Improving a minibinder against a UPF0122 protein

The target is UPF0122 protein GX939_01455 from a Clostridiaceae bacterium, possibly just one domain of it, and the binder is an 84-residue minibinder. All structures and changes in binding described here are computed, not measured.

Target sequence: MNEVQVQMQDDRTRWCLLLDYYGALLSRQQHEALKHYVEDDLSLSEIGDLLKISRQGVHDLIRRATCRLSSYEERLGLVQRDQEMYDTLCHASRALDEGEHDVVERDLQTLAHIIGLGTLKLI

Starting design: SPSYRERRRIANLYLLFDLLLRSGRQGNDRAARSVFRLLERLFRESFGGGNPEKREQVRAVIEALRSGADDDEIERAFAALMEQ

Backbone model:
Amino acid sequence: MNEVQVQMQDDRTRWCLLLDYYGALLSRQQHEALKHYVEDDLSLSEIGDLLKISRQGVHDLIRRATCRLSSYEERLGLVQRDQEMYDTLCHASRALDEGEHDVVERDLQTLAHIIGLGTLKLI
Amino acid sequence: SPSYRERRRIANLYLLFDLLLRSGRQGNDRAARSVFRLLERLFRESFGGGNPEKREQVRAVIEALRSGADDDEIERAFAALMEQ
Repeated sequence: MNEVQVQMQDDRTRWCLLLDYYGALLSRQQHEALKHYVEDDLSLSEIGDLLKISRQGVHDLIRRATCRLSSYEERLGLVQRDQEMYDTLCHASRALDEGEHDVVERDLQTLAHIIGLGTLKLI
Repeated sequence: SPSYRERRRIANLYLLFDLLLRSGRQGNDRAARSVFRLLERLFRESFGGGNPEKREQVRAVIEALRSGADDDEIERAFAALMEQ
């Protein structure tokens, strides 16, 4: 099980994050079921009552939803990309404060690669 | 309240904008130009998705930067973009 597929009950913050990034790619029922479970803290039975399906049906929806979210992050890496960008920006900001211009230059090239611009032309 | 994704995007935009102004003030034109291109791309990613008012506000920030507007004008344009 990869890092995104950690135990559902132990990593609700991670599933909320993945829902923010990829929730629109889930089916309507998958999205609603997982959102109720991790954001609204509803039980499987309560979600079943809302969606008019059995508790087991809710469990299957949530299992498929988390599997899909993990697969999307594995293939697209958008959560990791935004985190790496933030870390690199913070590093560049400190380097600029300290006059470390070669570090700033290196950080800006890292940022360019993260966002898909390729190598920046420097003048 | 804004989502985690939106909060992270907002933070990255502010950091990049701050880096732009600071590198410009230090006379590091090479860094300032690099940061400008990164910011322009990130604006398209963050605001290119359909809100016409936001797209026009992005255009205003880009135009102020390209025309060499003073820092106060640029900061006001950016603040207006980010306020919503």

The starting design lays two helices across a mostly helical target surface. Helix 1 begins with Y4 and R5 near target D20, runs past target Y86 and L89 with N12, L15 and L16, and ends with R22 pairing with target D97. Helix 2 sets L38 among target L111, A112, I115 and L120, flanked by salt bridges from R30 to target E105 and from E45 to target R81. This is the first working design. Below, target residues are labelled as such, and all others belong to the binder.

1. Provided L16F+E45Q is present, the binder's predicted hold on the target stays about the same. In helix 1, the larger F16 keeps the contact with target L89 and also reaches target L111. In helix 2, Q45 gives up the salt bridge to target R81 and hydrogen bonds to the backbone of target I115. The changes may offset each other or simply matter little. The working design is unchanged.

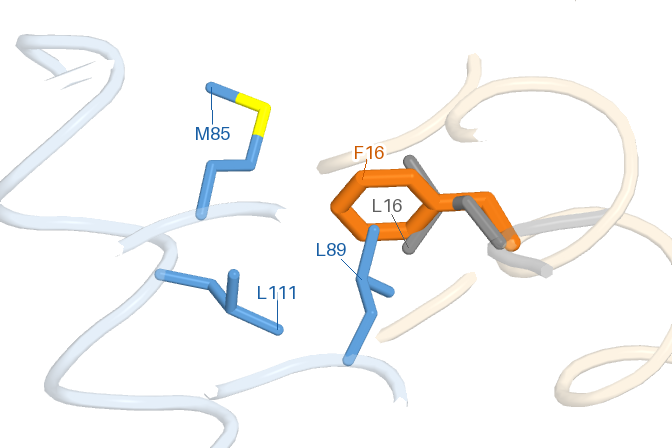
L16F is shown with target M85, L89 and L111, with the old side chain gray, the new one orange and target residues blue, as in all close-ups. Throughout, dashed lines are the polar contacts of just the one model drawn; the text follows the consensus of the predictions, so the two can differ.

2. The predicted consequence of S3R+R8M+G24R+R30K is greatly strengthened binding. In helix 1, R8 hydrogen bonds to target Q83 and lies against target Y86; M8 drops that bond and packs against target D82 and Y86. Nearby, N12 gains a hydrogen bond to the backbone of target Y86. R3 only grazes target D20, position 24 still has no steady contact, and K30 retains the contacts of R30. Flexible, uncharged methionine may sit better beside the aromatic ring, but no replacement is tested alone. All four enter the working design.

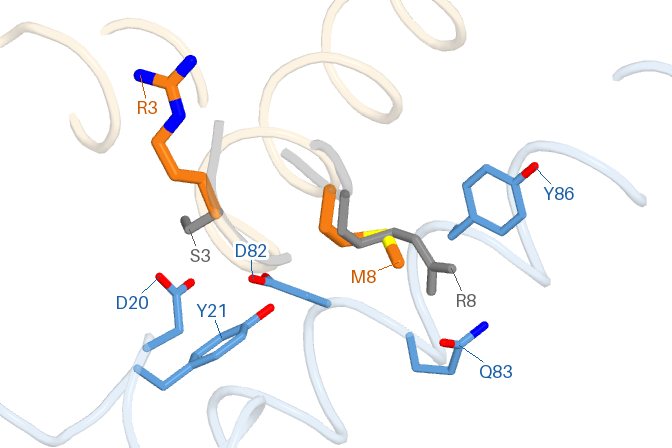
R8M and S3R are shown with target D20, Y21, D82, Q83 and Y86.

3. Incorporating R5E+L16F is expected to reduce affinity. E5 still touches target Y21, but loses the backbone hydrogen bond to target D20 and brings a negative charge to that acidic residue. F16 extends beyond target L89 to M85, L111 and I115, while R41 loses its hydrogen bond to the backbone of target I115. Since L16F was tolerated in variant 1, albeit in another background, the charge reversal is the likelier cause. Neither replacement is kept.

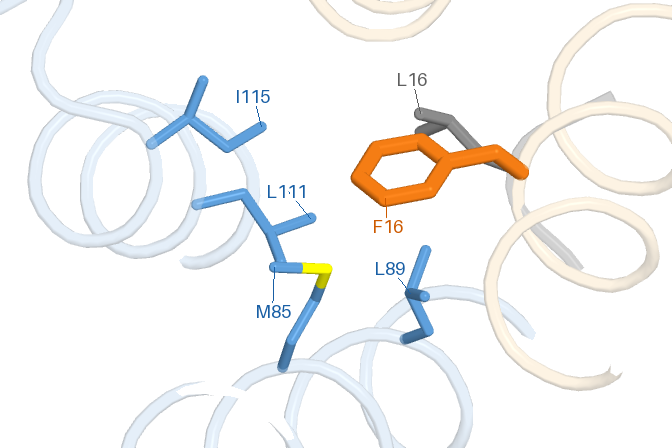
L16F is shown with target M85, L89, L111 and I115.

4. Relative to the working design, Y4P+L38A makes the modelled interaction neither clearly stronger nor weaker. P4 still touches target L17 and D20, but loses target C16 and the backbone hydrogen bond to target D20. A38 retains only target L111 from the hydrophobic patch that leucine covers. The contacts do not explain why so much packing can go at so little cost. The working design stays as it is.

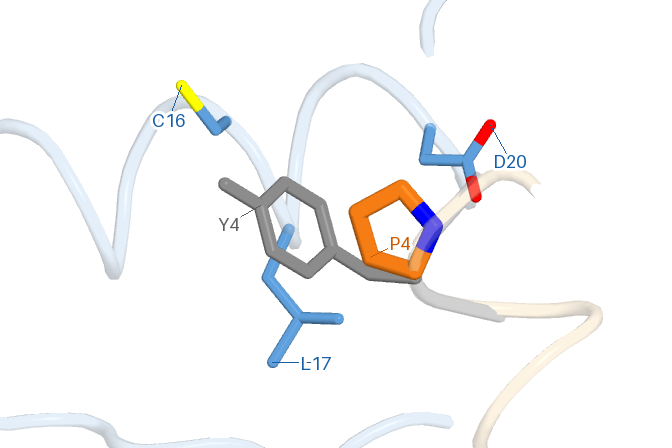
Y4P is shown with target C16, L17 and D20.

5. Provided R5M+L15F+L19V+L38F is present, the predicted hold loosens drastically. No reliable pose emerges, so the new contacts are unknown. The variant removes the positive charge near target D20, enlarges the leucines facing target Y86 and L111, and shortens the one facing target A92 and L96. Reshaping so much of the hydrophobic face may spoil the fit, though no single replacement can be blamed. The variant is discarded.

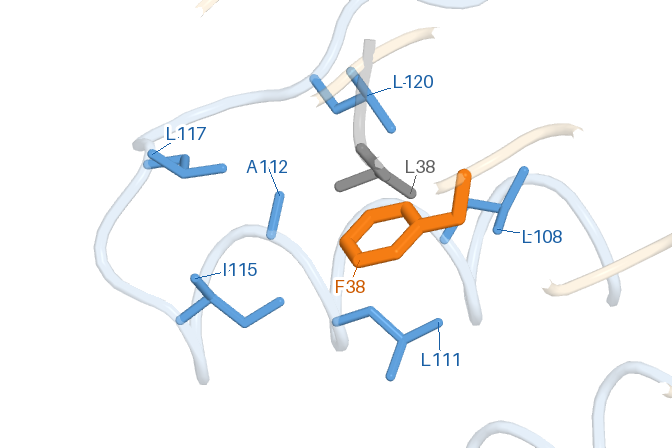
L38F is shown with target L108, L111, A112, I115, L117 and L120.

6. The computed consequence of M8V+R22K is weakened binding. The short, branched V8 touches target D82 but no longer reaches target Y86. K22 keeps the salt bridge to target D97 and a hydrogen bond to target S93, yet loses the bond to that serine's backbone and the packing on target L96. Arginine's broad guanidinium group can serve more partners than lysine's amine, so either replacement could contribute. M8 and R22 remain.

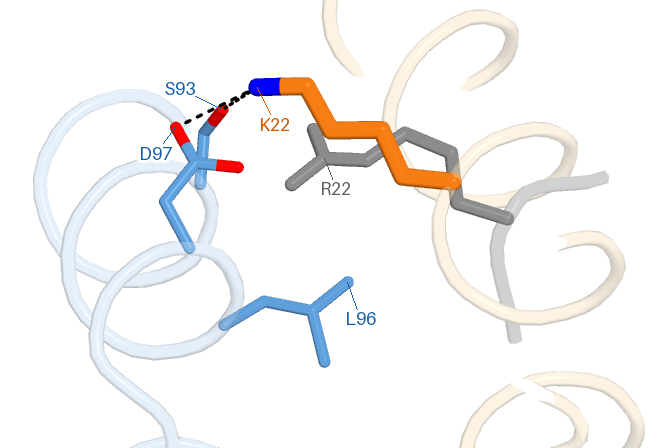
R22K is shown with target S93, L96 and D97.

7. Incorporating P2L+Y4P+L38A+R41E lowers predicted affinity. P4 and A38 behave as in variant 4, which points to the other two replacements, at least in this combination. Position 2, in the opening loop, goes from a glancing contact to no steady one. E41 still touches target I115, but loses arginine's hydrogen bond to its backbone and the packing on target L117. Glutamate is shorter and cannot donate that bond, making R41E the more plausible cause. Nothing is carried forward.

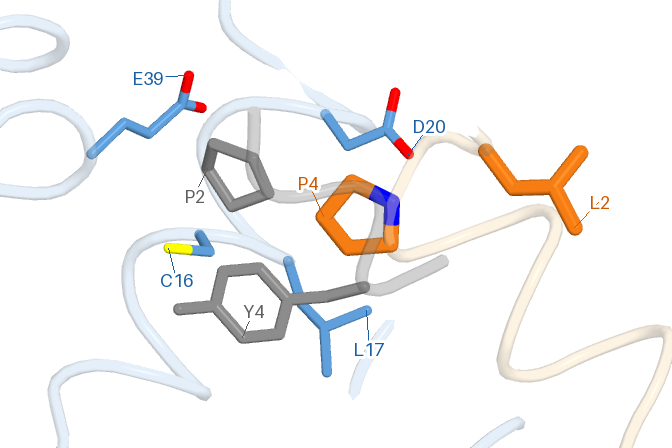
Y4P and P2L are shown with target C16, L17, D20 and E39.

8. Relative to the working design, A11T+L15Q+L19F+L38F makes the predicted interaction weaker. T11 and Q15 keep their predecessors' partners, although Q15 places a polar amide against target Y86 and L89. F19 adds target S93 and L108, while F38 gains target L108 and loses L120. Meanwhile N12 loses its bond to the backbone of target Y86, and V35 loses target L108. The new rings may displace existing contacts as they make their own. The working design is retained.

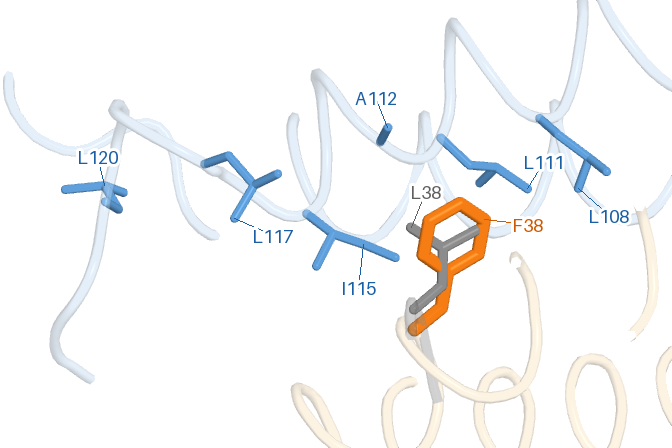
L38F is shown with target L108, L111, A112, I115, L117 and L120.

9. Provided L15F+L42V is present, the modelled hold loosens sharply. F15 reaches target C90 as well as Y86 and L89, but N12, a turn away, loses its hydrogen bonds to the backbone of target D82 and Y86. The smaller V42 no longer packs on target M85. A ring at position 15 may prop helix 1 away from the target, which would also fit variant 5, though the lost packing at 42 could matter too. Both leucines stay.

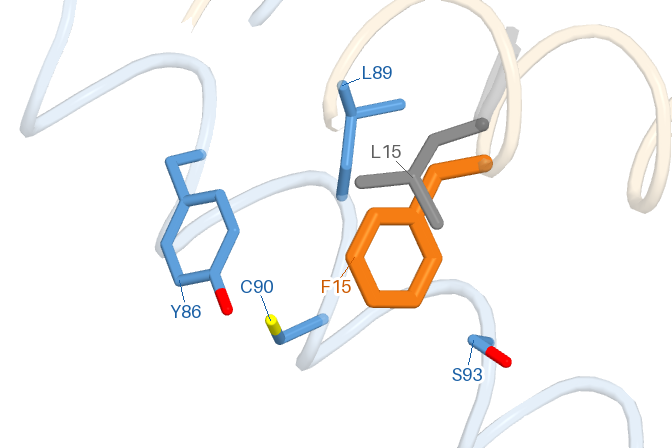
L15F is shown with target Y86, L89, C90 and S93.

10. The expected consequence of P2L+M8L+N12I+R22E is severely weakened binding. The complex has no dependable pose, leaving only the old contacts to reason from. Isoleucine cannot make the side-chain hydrogen bonds of N12, and E22 would confront target D97 with a like charge in place of a salt bridge. The effects of these two cannot be separated from those of P2L and M8L. None is adopted.

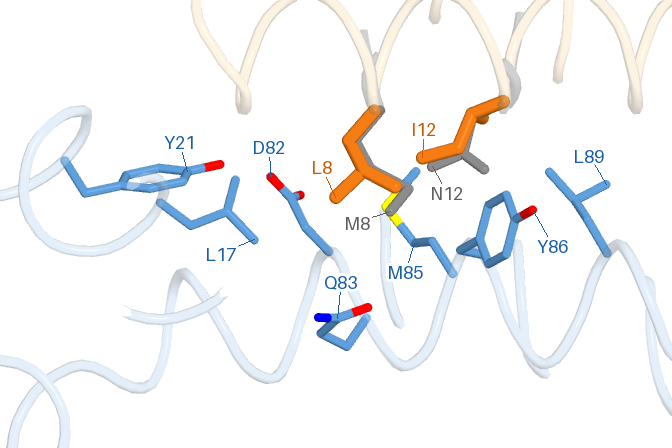
N12I and M8L are shown with target L17, Y21, D82, Q83, M85, Y86 and L89.

11. Incorporating R9N+N12S is predicted to reduce affinity greatly. R9 has no steady contact, and N9 merely brushes target D82 and M85. S12 loses both backbone hydrogen bonds and only skims target M85, Y86 and L89, against which asparagine packs. Serine is probably too small to fill this central site, although removing a positive charge near target D82 may contribute. The variant is set aside.

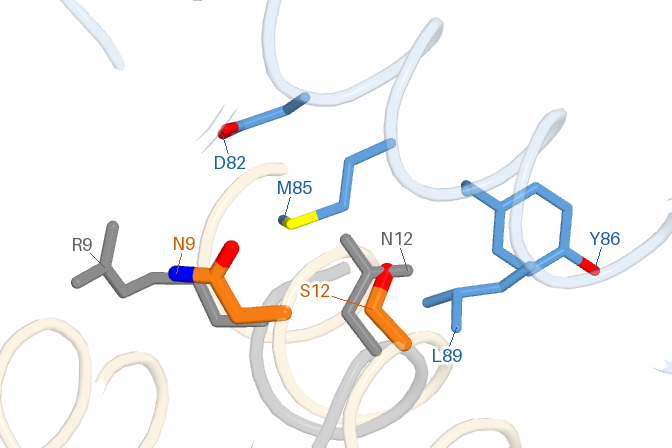
N12S and R9N are shown with target D82, M85, Y86 and L89.

12. Relative to the working design, A11E+V35A makes the computed interaction stronger. E11, like alanine, packs on target Y86, with a longer side chain to lay along the ring. A35 nearly lets go of target L108, while S34 picks up that residue and L42 gains target I115. Trimming position 35 may let helix 2 settle differently, but the credit cannot be divided. Both replacements join the working design.

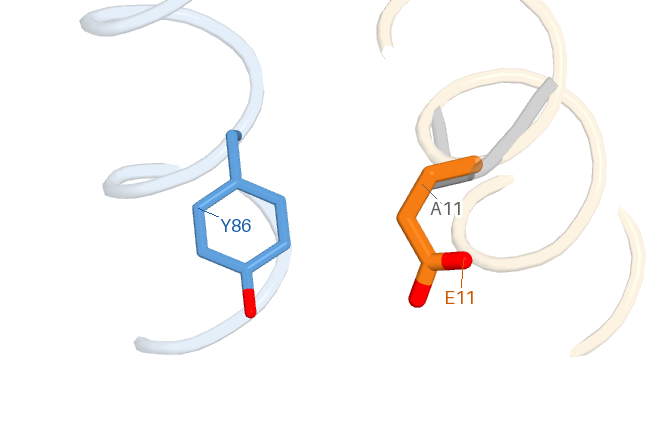
A11E is shown with target Y86.

13. Provided N12L+R37Q is present, the predicted hold is essentially maintained. L12 loses both hydrogen bonds to the target backbone but still packs on target M85, Y86 and L89, and R9 gains a salt bridge to target D82. Q37 keeps only a trace of arginine's contact with target L122. Leucine is close to asparagine in shape, suggesting that filling this site can compensate for the missing bonds. The working design is unchanged.

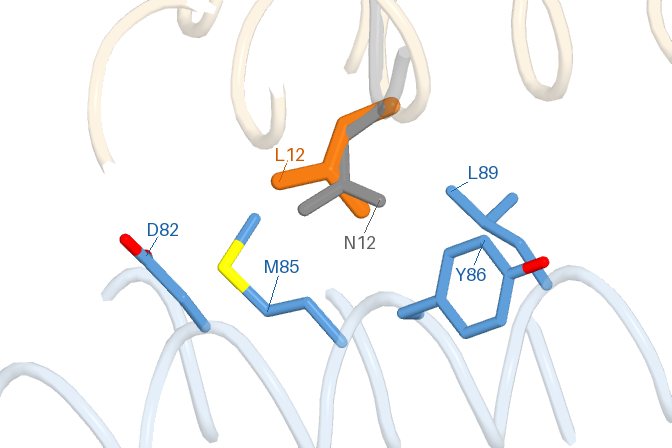
N12L is shown with target D82, M85, Y86 and L89.

14. The modelled consequence of E11K+L16V+R22M+A31R is much weaker binding. K11 and V16 keep their contacts with target Y86 and L89, respectively. R31 adds a hydrogen bond to target H101, packing on V104 and a salt bridge to E105. However, M22 loses every polar link to target S93 and D97, L19 leaves target A92 and L96, and N12 loses its bond to target D82. The gains at 31 apparently cannot repay a loosened helix 1. All four are dropped.

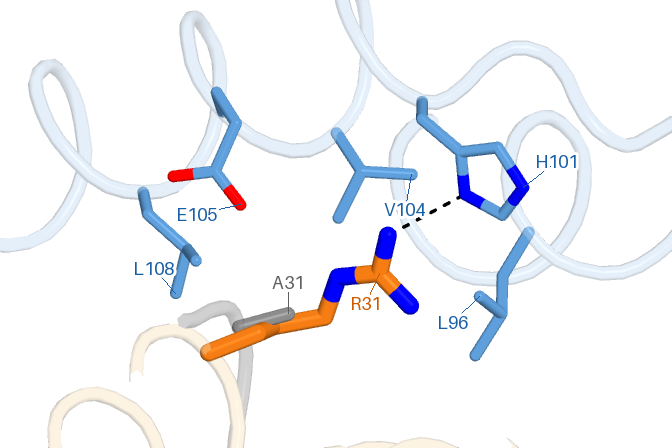
A31R is shown with target L96, H101, V104, E105 and L108.

15. Incorporating E6S+N12D is expected to cut affinity sharply. Position 6 is marginal with either residue. D12 loses both backbone hydrogen bonds, packs only on target L89 and sits close to the like charge of target D82. The pose shifts, and Y4 loses target C16, L17 and its bond to D20. Because the similarly sized leucine was tolerated, charge is the likely problem. Neither replacement is kept.

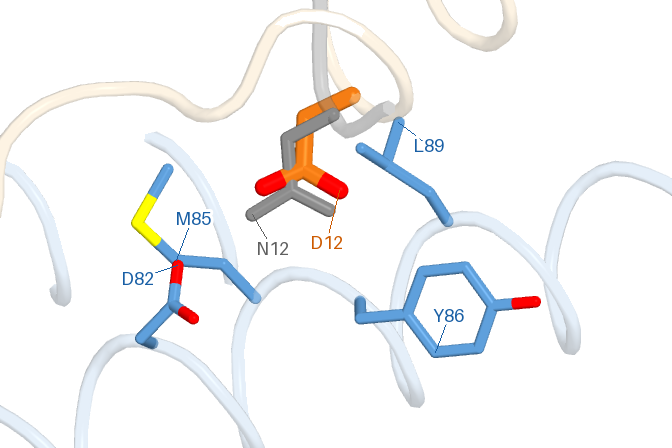
N12D is shown with target D82, M85, Y86 and L89.

16. Relative to the working design, K30Y+S34I+R37V+L42Y makes the predicted interaction weaker. Along helix 2, Y30 adds a hydrogen bond to target Q109, I34 adds target L122, and V37 trades target L122 for L120. Y42 keeps target M85 but loses I115, and L38 loses target L120. The bulkier residues may disturb the seating of the helix, but the contacts single out no cause. The working design stands.

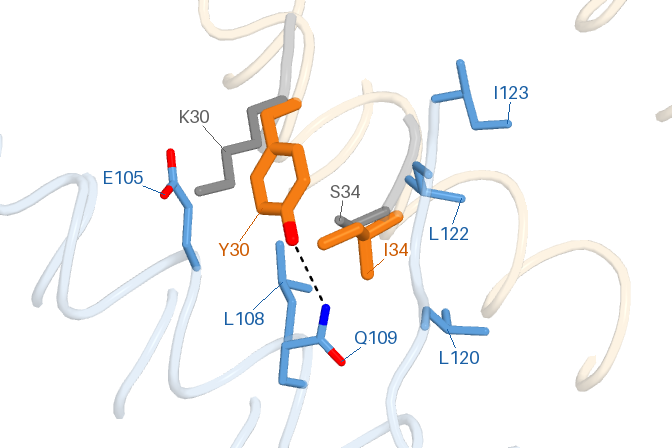
S34I and K30Y are shown with target E105, L108, Q109, L120, L122 and I123.

The best design overall is variant 12, carrying S3R+R8M+A11E+G24R+R30K+V35A. It has a confidently modelled interface and is predicted to bind far better than the start.

Final design: SPRYRERMRIENLYLLFDLLLRSRRQGNDKAARSAFRLLERLFRESFGGGNPEKREQVRAVIEALRSGADDDEIERAFAALMEQ

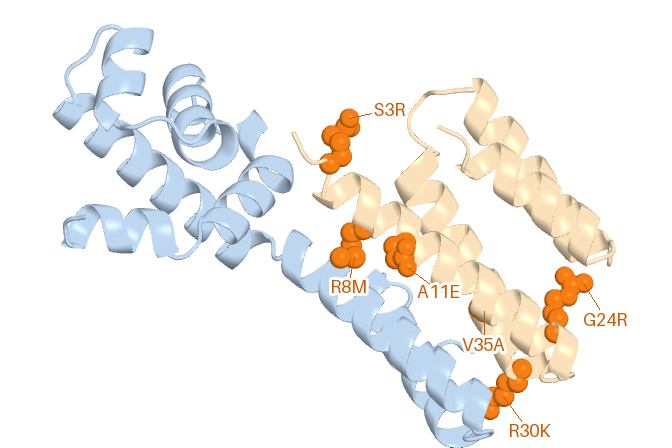
The whole final complex is shown with the target pale blue, the binder pale orange and side chains that differ from the start as orange spheres.

The predictions favor a binder whose helix 1 fits closely along the target helix from D82 to D97. Position 12 suits a neutral side chain that fills the site at target M85, Y86 and L89: asparagine, or leucine at little apparent cost. Around target Y86, they favor methionine at 8, glutamate at 11 and leucine at 15, and at target S93 and D97, arginine at 22. On helix 2 they favor arginine at 41 and leucine at 42 beside target I115, with alanine at 35, while positions 4 and 38 tolerate smaller residues.

They disfavor negative charge facing target D20, D82 or D97, serine at 12, and aromatic rings at 15, 19, 38 or 42. Since replacements always came in groups, each preference is an inference, but the recurring pattern favors preserving the fit of helix 1 over adding contacts through bulk.